# Reading a minibinder's interface with GldH

Our target is GldH, a gliding motility lipoprotein from Portibacter, and the sequence here may cover just one domain.

Target sequence: MRKWIGFSLLVFLIACNNDVYYKQSYAIPSSGWEYDTPATFEFNVDDLETYFDLILDVDHSIDYVYENTYVKIHTTFPSGEKITDQVSLQLADDLDQWEGKCSGTNCTVSILLQNRVFFKEAGKHIIEIEQFNRVEPLMGINSLELKIVNAEK

The site combines strand residues, including N68, Y70, Q86, V87, S88 and Q90, with loop residues such as Y66, E67, D94, D96, F132, N133 and R134. We approach it with an 88-residue minibinder.

Starting binder: MKKRELKAELRAFAEEHGLEIEEQESLIKLRGPRRSVSVGIMARRGEVLVVDLWIKAAGEEETVVLIEPPYAEETLAYLKRVFAEEAQ

The predicted pose of the binder on its target:
């Protein structure tokens, strides 16, 4: 009986650690999301050989007014090079159905930002996500979570 | 107006004027030789509520224009002016 319990715990612990390379949440103030307060994510890269998926989980209120949220995503590489992408984060479809999973007053949608990519530089990366809608503050976005996961598994 | 109807107008405009087009669900980029415009659409239930134009010319700061209804006519009128200068 004790040998069975110990074996099961070891297997469970190993399985939990294999897929996630990086995960961090950024909370948006309840007063709303301002232009000047980008969600900021910093991570160090030491693996240039693995394919990764970059996933953004958006937690939003069921009372959010629009189908989408515009963001600019600024990436600063260890070399100091910076790129910017304009992205529409789709939260609902044209029939006003939320894309994410809703529970109570909140919904969470997972948005694939990058599919099966390599990091080309080792070192510290900074990703800054700013809203650029014509509404300030933007109400109803509760948090963003950036996940970097092993795409080979 | 429906978001999908505005998007169809933008595709037709790009084809007519030989512009490159890159589409996301609610963000449409049109590119000419020297200028580009990002058309941002905010919608609810597929109905357009806001249209922004984000206009970039080489070496210049980005300009933002809020479009007044009627959305299709006013958007296309602005796009015609922006890209007409490249035909000269």
């Amino acid at each position: 009986m004790r040998k069975w319990i110990g074996f099961s715990l070891l297997v469970f612990l190993i399985a939990c650690n294999n897929d996630v390379y990086y995960k961090q949440s950024y909370a948006i103030p309840s007063s709303g999301w301002e232009y000047d307060t980008p969600a900021t994510f910093e991570f160090n890269v030491d693996d240039l050989e693995t394919y990764f998926d970059l996933i953004l989980d958006v937690d939003h209120s069921i009372d959010y007014v629009y189908e989408n949220t515009y963001v600019k995503i600024h990436t600063t590489f260890p070399s100091g090079e910076k790129i910017t992408d304009q992205v529409s984060l789709q939260l609902a479809d044209d029939l006003d159905q939320w894309e994410g999973k809703c529970s109570g007053t909140n919904c969470t949608v997972s948005i694939l930002l990058q599919n099966r990519v390599f990091f080309k530089e080792a070192g510290k990366h900074i990703i800054e996500i700013e809203q650029f809608n014509r509404v300030e503050p933007l109400m109803g976005i509760n948090s963003l979570e950036l996940k970097i996961v092993n795409a080979e598994k | 107006m429906k978001k999908r109807e505005l998007k169809a107008e933008l595709r037709a405009f790009a084809e007519e004027h030989g512009l490159e087009i890159e589409e996301q669900e609610s963000l449409i980029k049109l590119r000419g030789p020297r200028r580009s415009v990002s058309v941002g659409i905010m919608a609810r239930r597929g109905e357009v509520l806001v249209v922004d134009l984000w206009i970039k010319a080489a070496g210049e700061e980005e300009t933002v224009v809020l479009i007044e209804p009627p959305y299709a006519e006013e958007t296309l009128a602005y796009l015609k002016r922006v890209f007409a200068e490249e035909a000269q």

Every structure and binding outcome you will meet is computed, and none is measured. Each candidate makes substitutions in the current lead, the best binder so far, which at first is the starting design.

## 1. S26L and A43D

Computed against the current lead, S26L with A43D is negative for binding. Binder S26, in a loop, hydrogen-bonds to target Q90 and through its backbone to Y70, while A43 pairs backbones with target E67. The candidate cannot be placed reliably. Leucine lacks serine's hydroxyl and aspartate brings negative charge near E67, so either could be responsible.

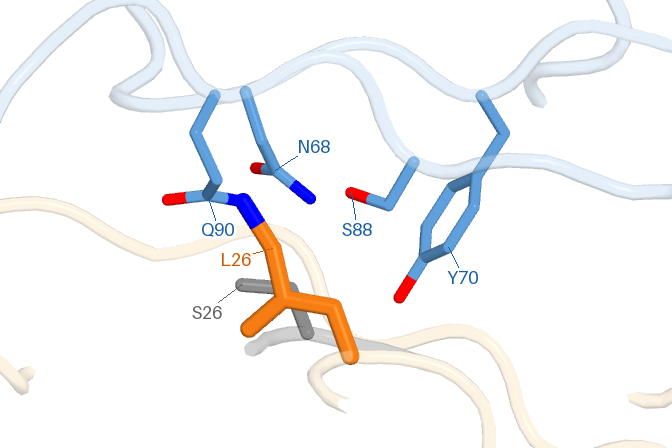
S26L near target N68, Y70, S88 and Q90, with the old side chain gray, the new one orange and target residues blue. Dashes in these pictures mark polar contacts in a single prediction; the description keeps to bonds found in a majority of the models.

## 2. K29E and I41V

With the current lead as baseline, K29E plus I41V leaves predicted affinity about level. Binder K29 only grazes target Q86, and glutamate makes no lasting contact. Strand position 41 keeps its backbone hydrogen bond to target Y70 and adds one to N68. Bonding through the backbone may explain why a smaller side chain is tolerated.

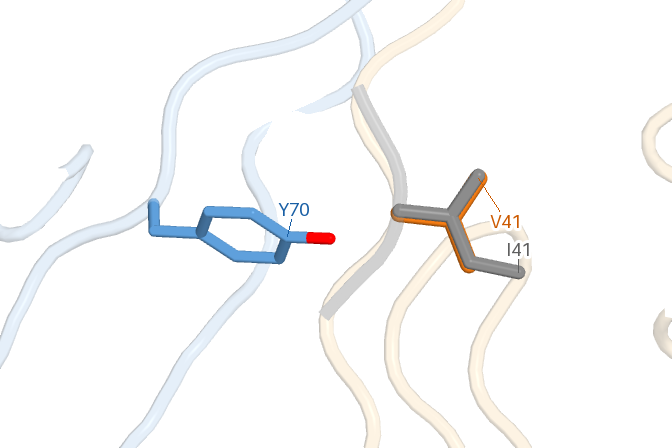
I41V beside target Y70.

## 3. Q24T and W54R

If Q24T and W54R are introduced, binding is expected to weaken. The binder's loop residue Q24 hydrogen-bonds to the backbone of target Q86 and S88 and rests on V87, while W54 lies against target F132. No dependable complex emerges. Threonine may lack the reach, and arginine trades an aromatic ring for positive charge near target R134.

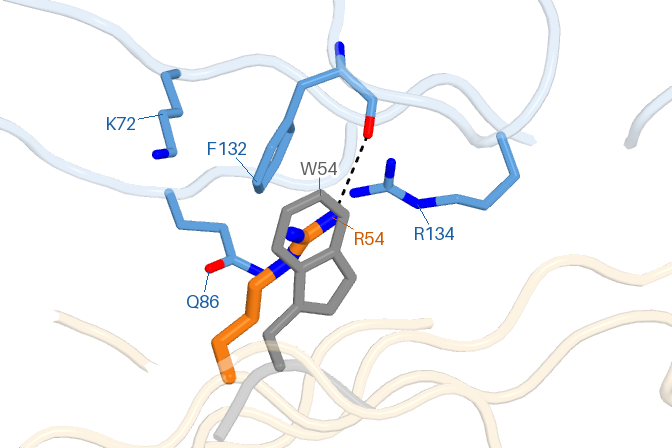
W54R among target K72, Q86, F132 and R134.

## 4. S38Q and G46A

The variant with S38Q and G46A is predicted to be affinity-preserving. On the binder's third strand, Q38 keeps serine's hydrogen bond to target Q86 and also leans against it. Loop residue A46 still bonds to target E67, but exchanges glycine's backbone bond with D94 for simple packing. Binder R44 gains a salt bridge to target D96. Gains and losses may cancel.

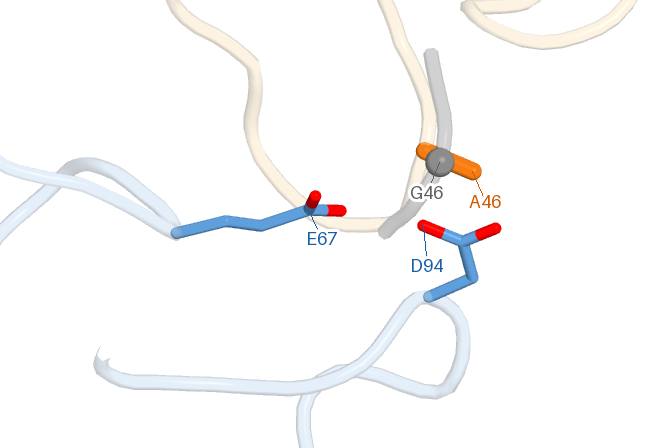
G46A beside target E67 and D94.

## 5. K3D and G40S

K3D with G40S computes as negative for binding relative to the current lead. K3, on the binder's first helix, forms salt bridges with target E67 and D94, whereas G40 just brushes target Y70. The new binding mode is uncertain. Turning attraction into repulsion is a plausible cause, though serine could also crowd Y70.

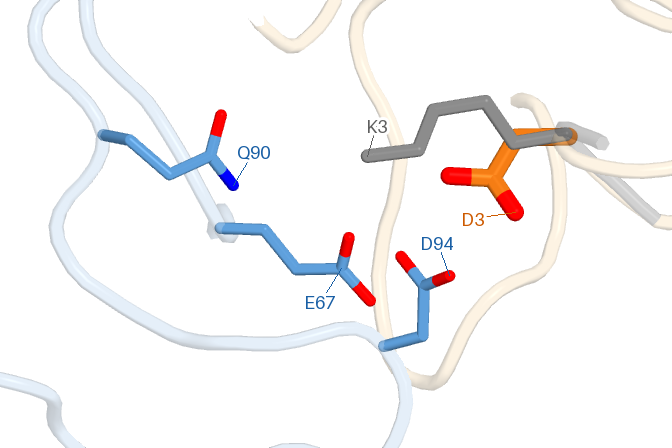
K3D near target E67, Q90 and D94.

## 6. Q24H and A43E

Taking the current lead as baseline, Q24H plus A43E lowers predicted affinity, with no trustworthy placement. Histidine may not reproduce the bonds from binder Q24 to the target backbone, and glutamate again puts an acid beside target E67. Both positions have now appeared in two setbacks, but never alone.

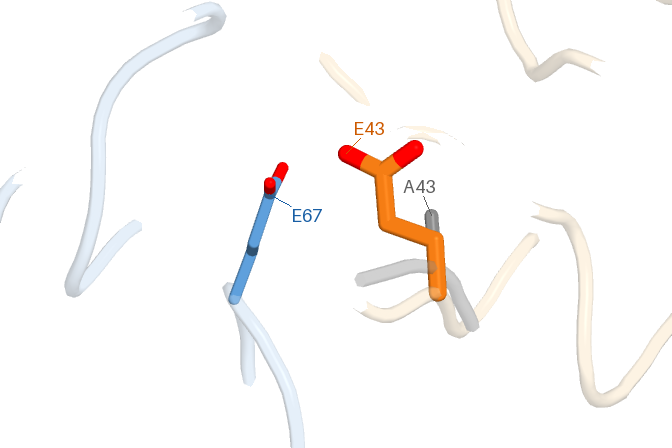
A43E beside target E67.

## 7. Q24F and G46H

If we introduce Q24F and G46H, modelled binding weakens and the complex is left unresolved. Phenylalanine's side chain cannot make the hydrogen bonds of binder Q24. Binder G46 sits close against target E67 and D94, where alanine is tolerated but a ring may not fit.

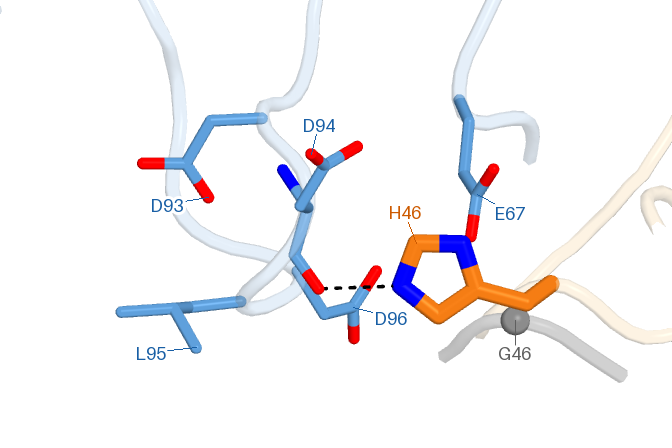
G46H near target E67 and D93 through D96.

## 8. S26D and K29L

Variant S26D with K29L is classed as affinity-preserving in the prediction. Binder D26 retains serine's hydrogen bonds to target Y70 and Q90, suggesting that a small polar residue suits this spot. It comes near the like charge of target E67, while binder E25 no longer lies close to target D94. L29 holds no persistent contact. We still keep the starting design.

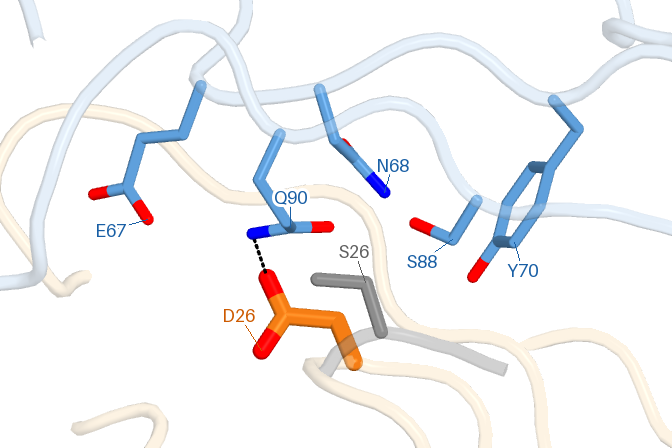
S26D among target E67, N68, Y70, S88 and Q90.

## 9. V64F and P69S

Computed against the current lead, V64F with P69S is positive for binding. On the binder's fifth strand, F64 meets target R134 as valine does, and a ring can offer arginine a broader surface. Nearby, binder D52 gains a salt bridge to R134 and W54 reaches target Y70. Loop position 69 makes no regular contact either way, though an indirect effect is possible. Both substitutions go forward in the new lead.

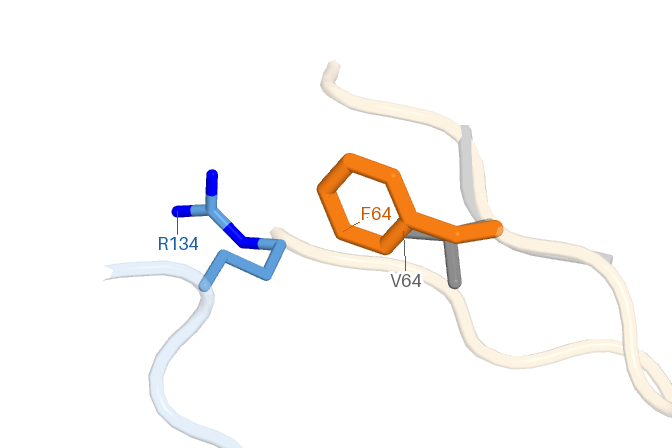
V64F beside target R134, with the old binder laid onto the new pose.

## 10. S38A and G46H

From this new baseline, S38A plus G46H sharply lowers predicted affinity, and no reliable pose is found. Alanine removes the hydroxyl that links binder position 38 to target Q86. Histidine again replaces the glycine that pairs backbones with target D94. Its recurrence makes crowding a reasonable suspicion, without clearing S38A.

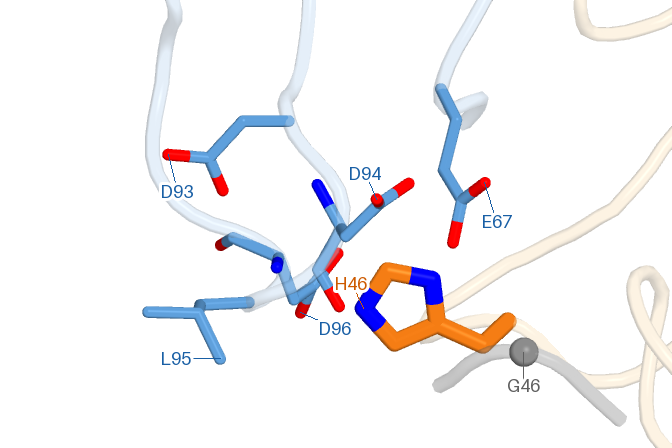
G46H alongside target E67 and D93 through D96.

## 11. Q24T and S26H

If Q24T and S26H enter the binder, binding is predicted to weaken, with the docking left in doubt. This loop normally bonds to the target's Q86 and S88 backbone through Q24, and to Q90 through S26. Threonine may be too short for the first job and histidine too bulky for the second.

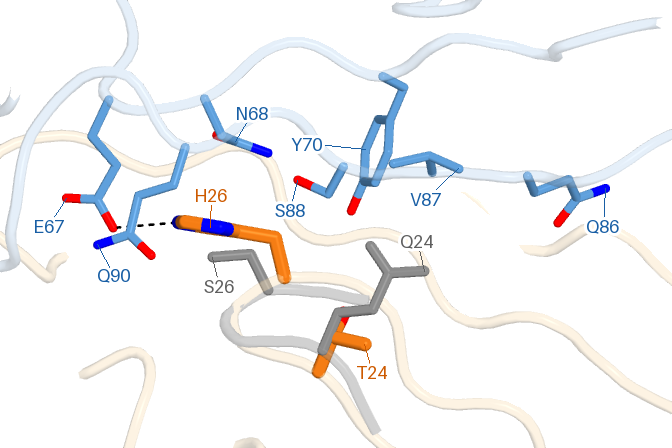
S26H and Q24T facing target E67, N68, Y70, Q86, V87, S88 and Q90.

## 12. W54F and F64V

The variant with W54F and F64V is predicted to be affinity-enhancing. F54, on the binder's fourth strand, keeps tryptophan's contacts with target Y70 and F132 and adds R134, which the restored V64 still touches. Perhaps the smaller ring nests better here.

The neighbors adjust too. Binder I41 shifts its backbone bond from target Y70 to N68, M42 gains target N133, and L27 leaves Y70. Binder D52 swaps its R134 salt bridge for a hydrogen bond to Y70. This becomes the current lead, with S69 retained.

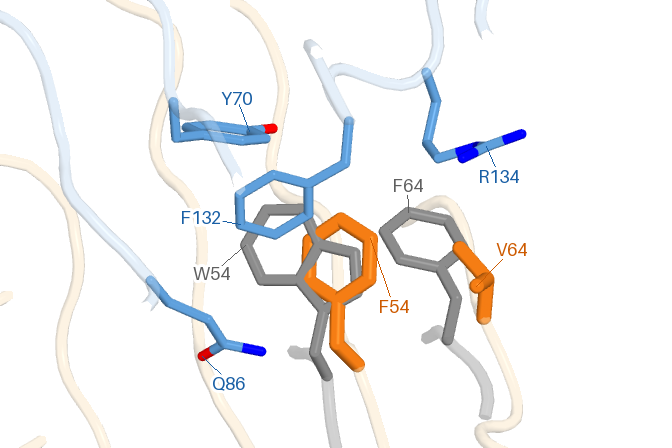
W54F and F64V near target Y70, Q86, F132 and R134.

## 13. S26I and D52Y

S26I with D52Y computes as strongly negative for binding against the current lead, and gives no credible pose. Isoleucine loses the hydroxyl with which binder S26 can bond to target Q90. Binder D52 bonds to target Y70 and lies against R134, so tyrosine removes a complementary charge and may overfill the space.

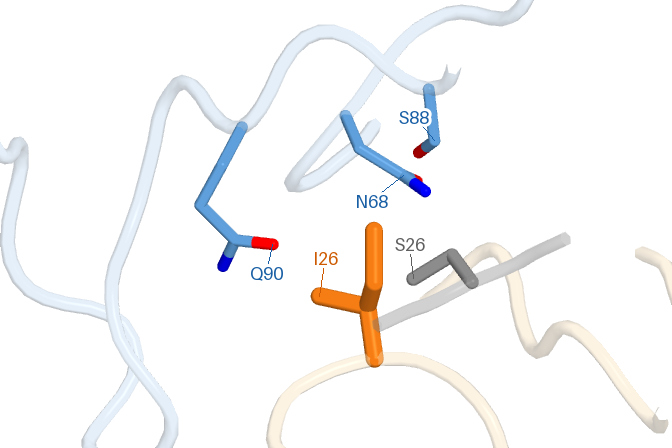
S26I near target N68, S88 and Q90.

## 14. A58P and V64F

With the current lead as baseline, A58P plus V64F raises predicted affinity. F64 again lies against target R134. Binder D52 now also presses against target Y70 and bonds to R134's backbone, while binder L27 reaches target F132. Position 58 makes no sustained contact, although proline could stiffen its loop.

Both substitutions join the current lead. V64F has now accompanied two gains, but its reversal accompanied another, so its own contribution remains uncertain.

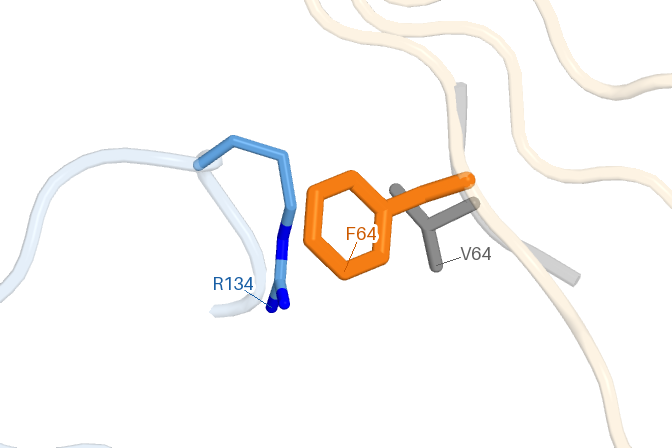
V64F beside target R134.

## 15. R44G and F54M

If R44G and F54M are introduced, binding is expected to weaken greatly, and the binder's position becomes unclear. Binder R44 only skims target V65, E67 and D96, but glycine could loosen its strand and removes a charge suited to those acids. Methionine gives up the flat ring that binder F54 presents to target Y70, F132 and R134.

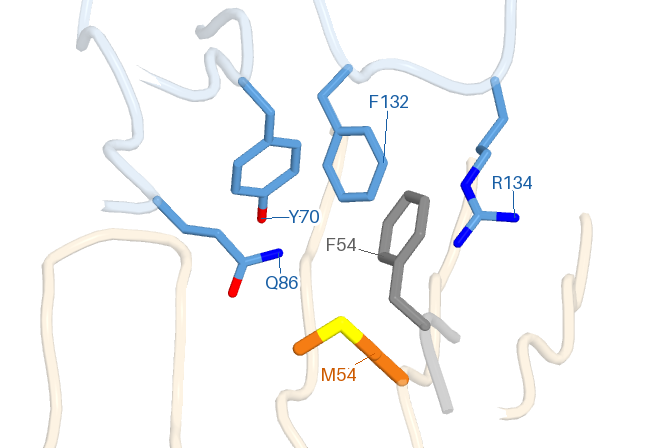
F54M among target Y70, Q86, F132 and R134.

## 16. L27V and S38Q

Variant L27V with S38Q is predicted to be strongly affinity-lowering, with no convincing complex. L27, on the binder's second strand, spans target Q86, V87 and F132, and valine may fall short. S38Q is tolerated in candidate 4, which casts suspicion on L27V, but both the lead and the partner substitution differ here.

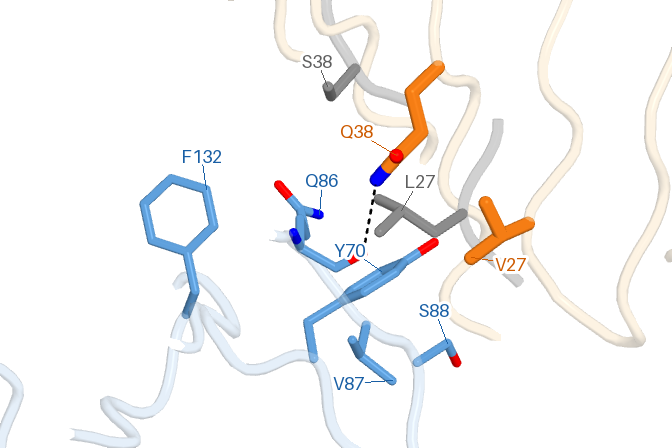
L27V and S38Q near target Y70, Q86, V87, S88 and F132.

## 17. M42Y and L49M

Computed against the current lead, M42Y with L49M is strongly negative for binding. Binder M42 nestles among target Y66, N68, Y70 and N133. Tyrosine keeps the aromatic contacts and hydrogen-bonds to N133, but loses N68. Binder M49 drops leucine's contact with target Y66.

Elsewhere, binder S26 and I41 lose target N68, and L27 shifts from F132 to Y70. The new hydrogen bond apparently cannot offset the disturbed fit.

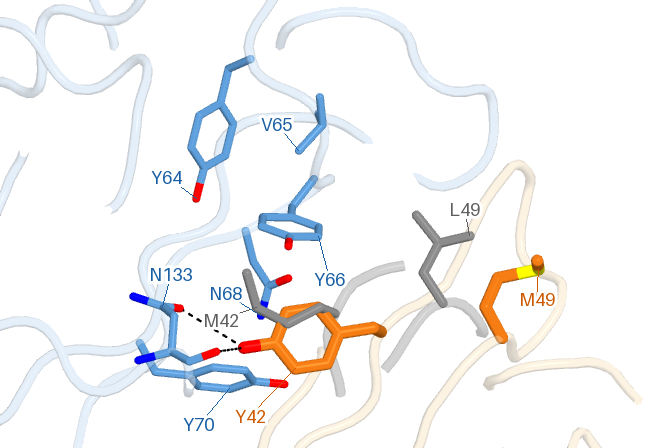
M42Y and L49M near target Y64, V65, Y66, N68, Y70 and N133.

## 18. R45L and L49I

Against the same baseline, R45L plus L49I markedly lowers predicted affinity. In the binder's loop, L45 makes backbone bonds to target E67 and D96 and touches L95 and D96, but forfeits arginine's salt bridge to D96. I49, like methionine, loses target Y66, hinting that leucine's shape matters.

Binder L27 also loses target F132, and I41 and M42 lose N68. New hydrogen bonds to target Q86 and Y70 do not appear to compensate.

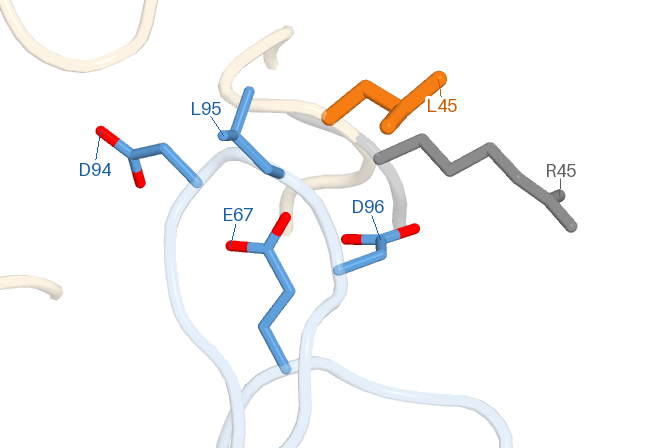
R45L near target E67, D94, L95 and D96.

## What GldH asks of a binder

The best design is candidate 14, which differs from the start by W54F, A58P, V64F and P69S. Its predicted binding is far better than the starting design's, and its interface is modelled with confidence.

Final binder: MKKRELKAELRAFAEEHGLEIEEQESLIKLRGPRRSVSVGIMARRGEVLVVDLFIKAPGEEETFVLIESPYAEETLAYLKRVFAEEAQ

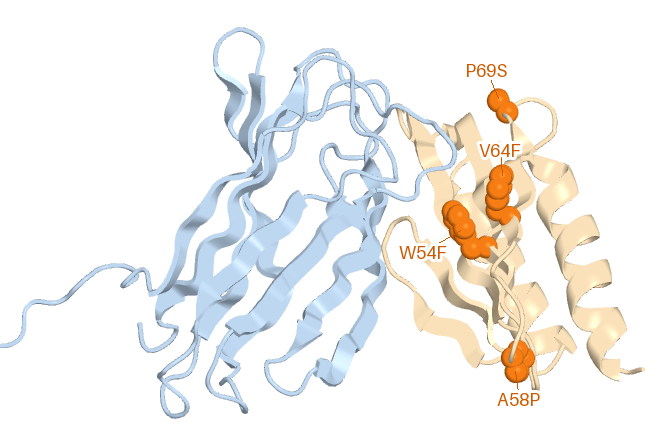
The final complex, with the target pale blue, the binder pale orange and side chains that differ from the start as orange spheres.

Substitutions always come in pairs, so each preference is an inference. Around target Y70, F132 and R134, the predictions favor phenylalanine at binder position 54, supported by D52 and a hydrophobic residue at 64, phenylalanine in the best design. They also favor keeping binder L27 against target V87 and F132, M42 among Y66, N68 and Y70, and L49 against Y66.

Along the target's strand from Q86 to Q90, they favor glutamine at binder position 24, a small polar residue at 26 and a hydrogen-bonding side chain at 38, most safely serine. Facing target E67, D94 and D96, they favor the positive charges of binder K3 and R45, with small residues at 43 and 46 where the backbones meet.

The predictions argue against acids at binder positions 3 and 43, bulky side chains at 26 and 46, and losing the aromatic ring at 54. Even conservative replacements of L27 or L49 call for caution.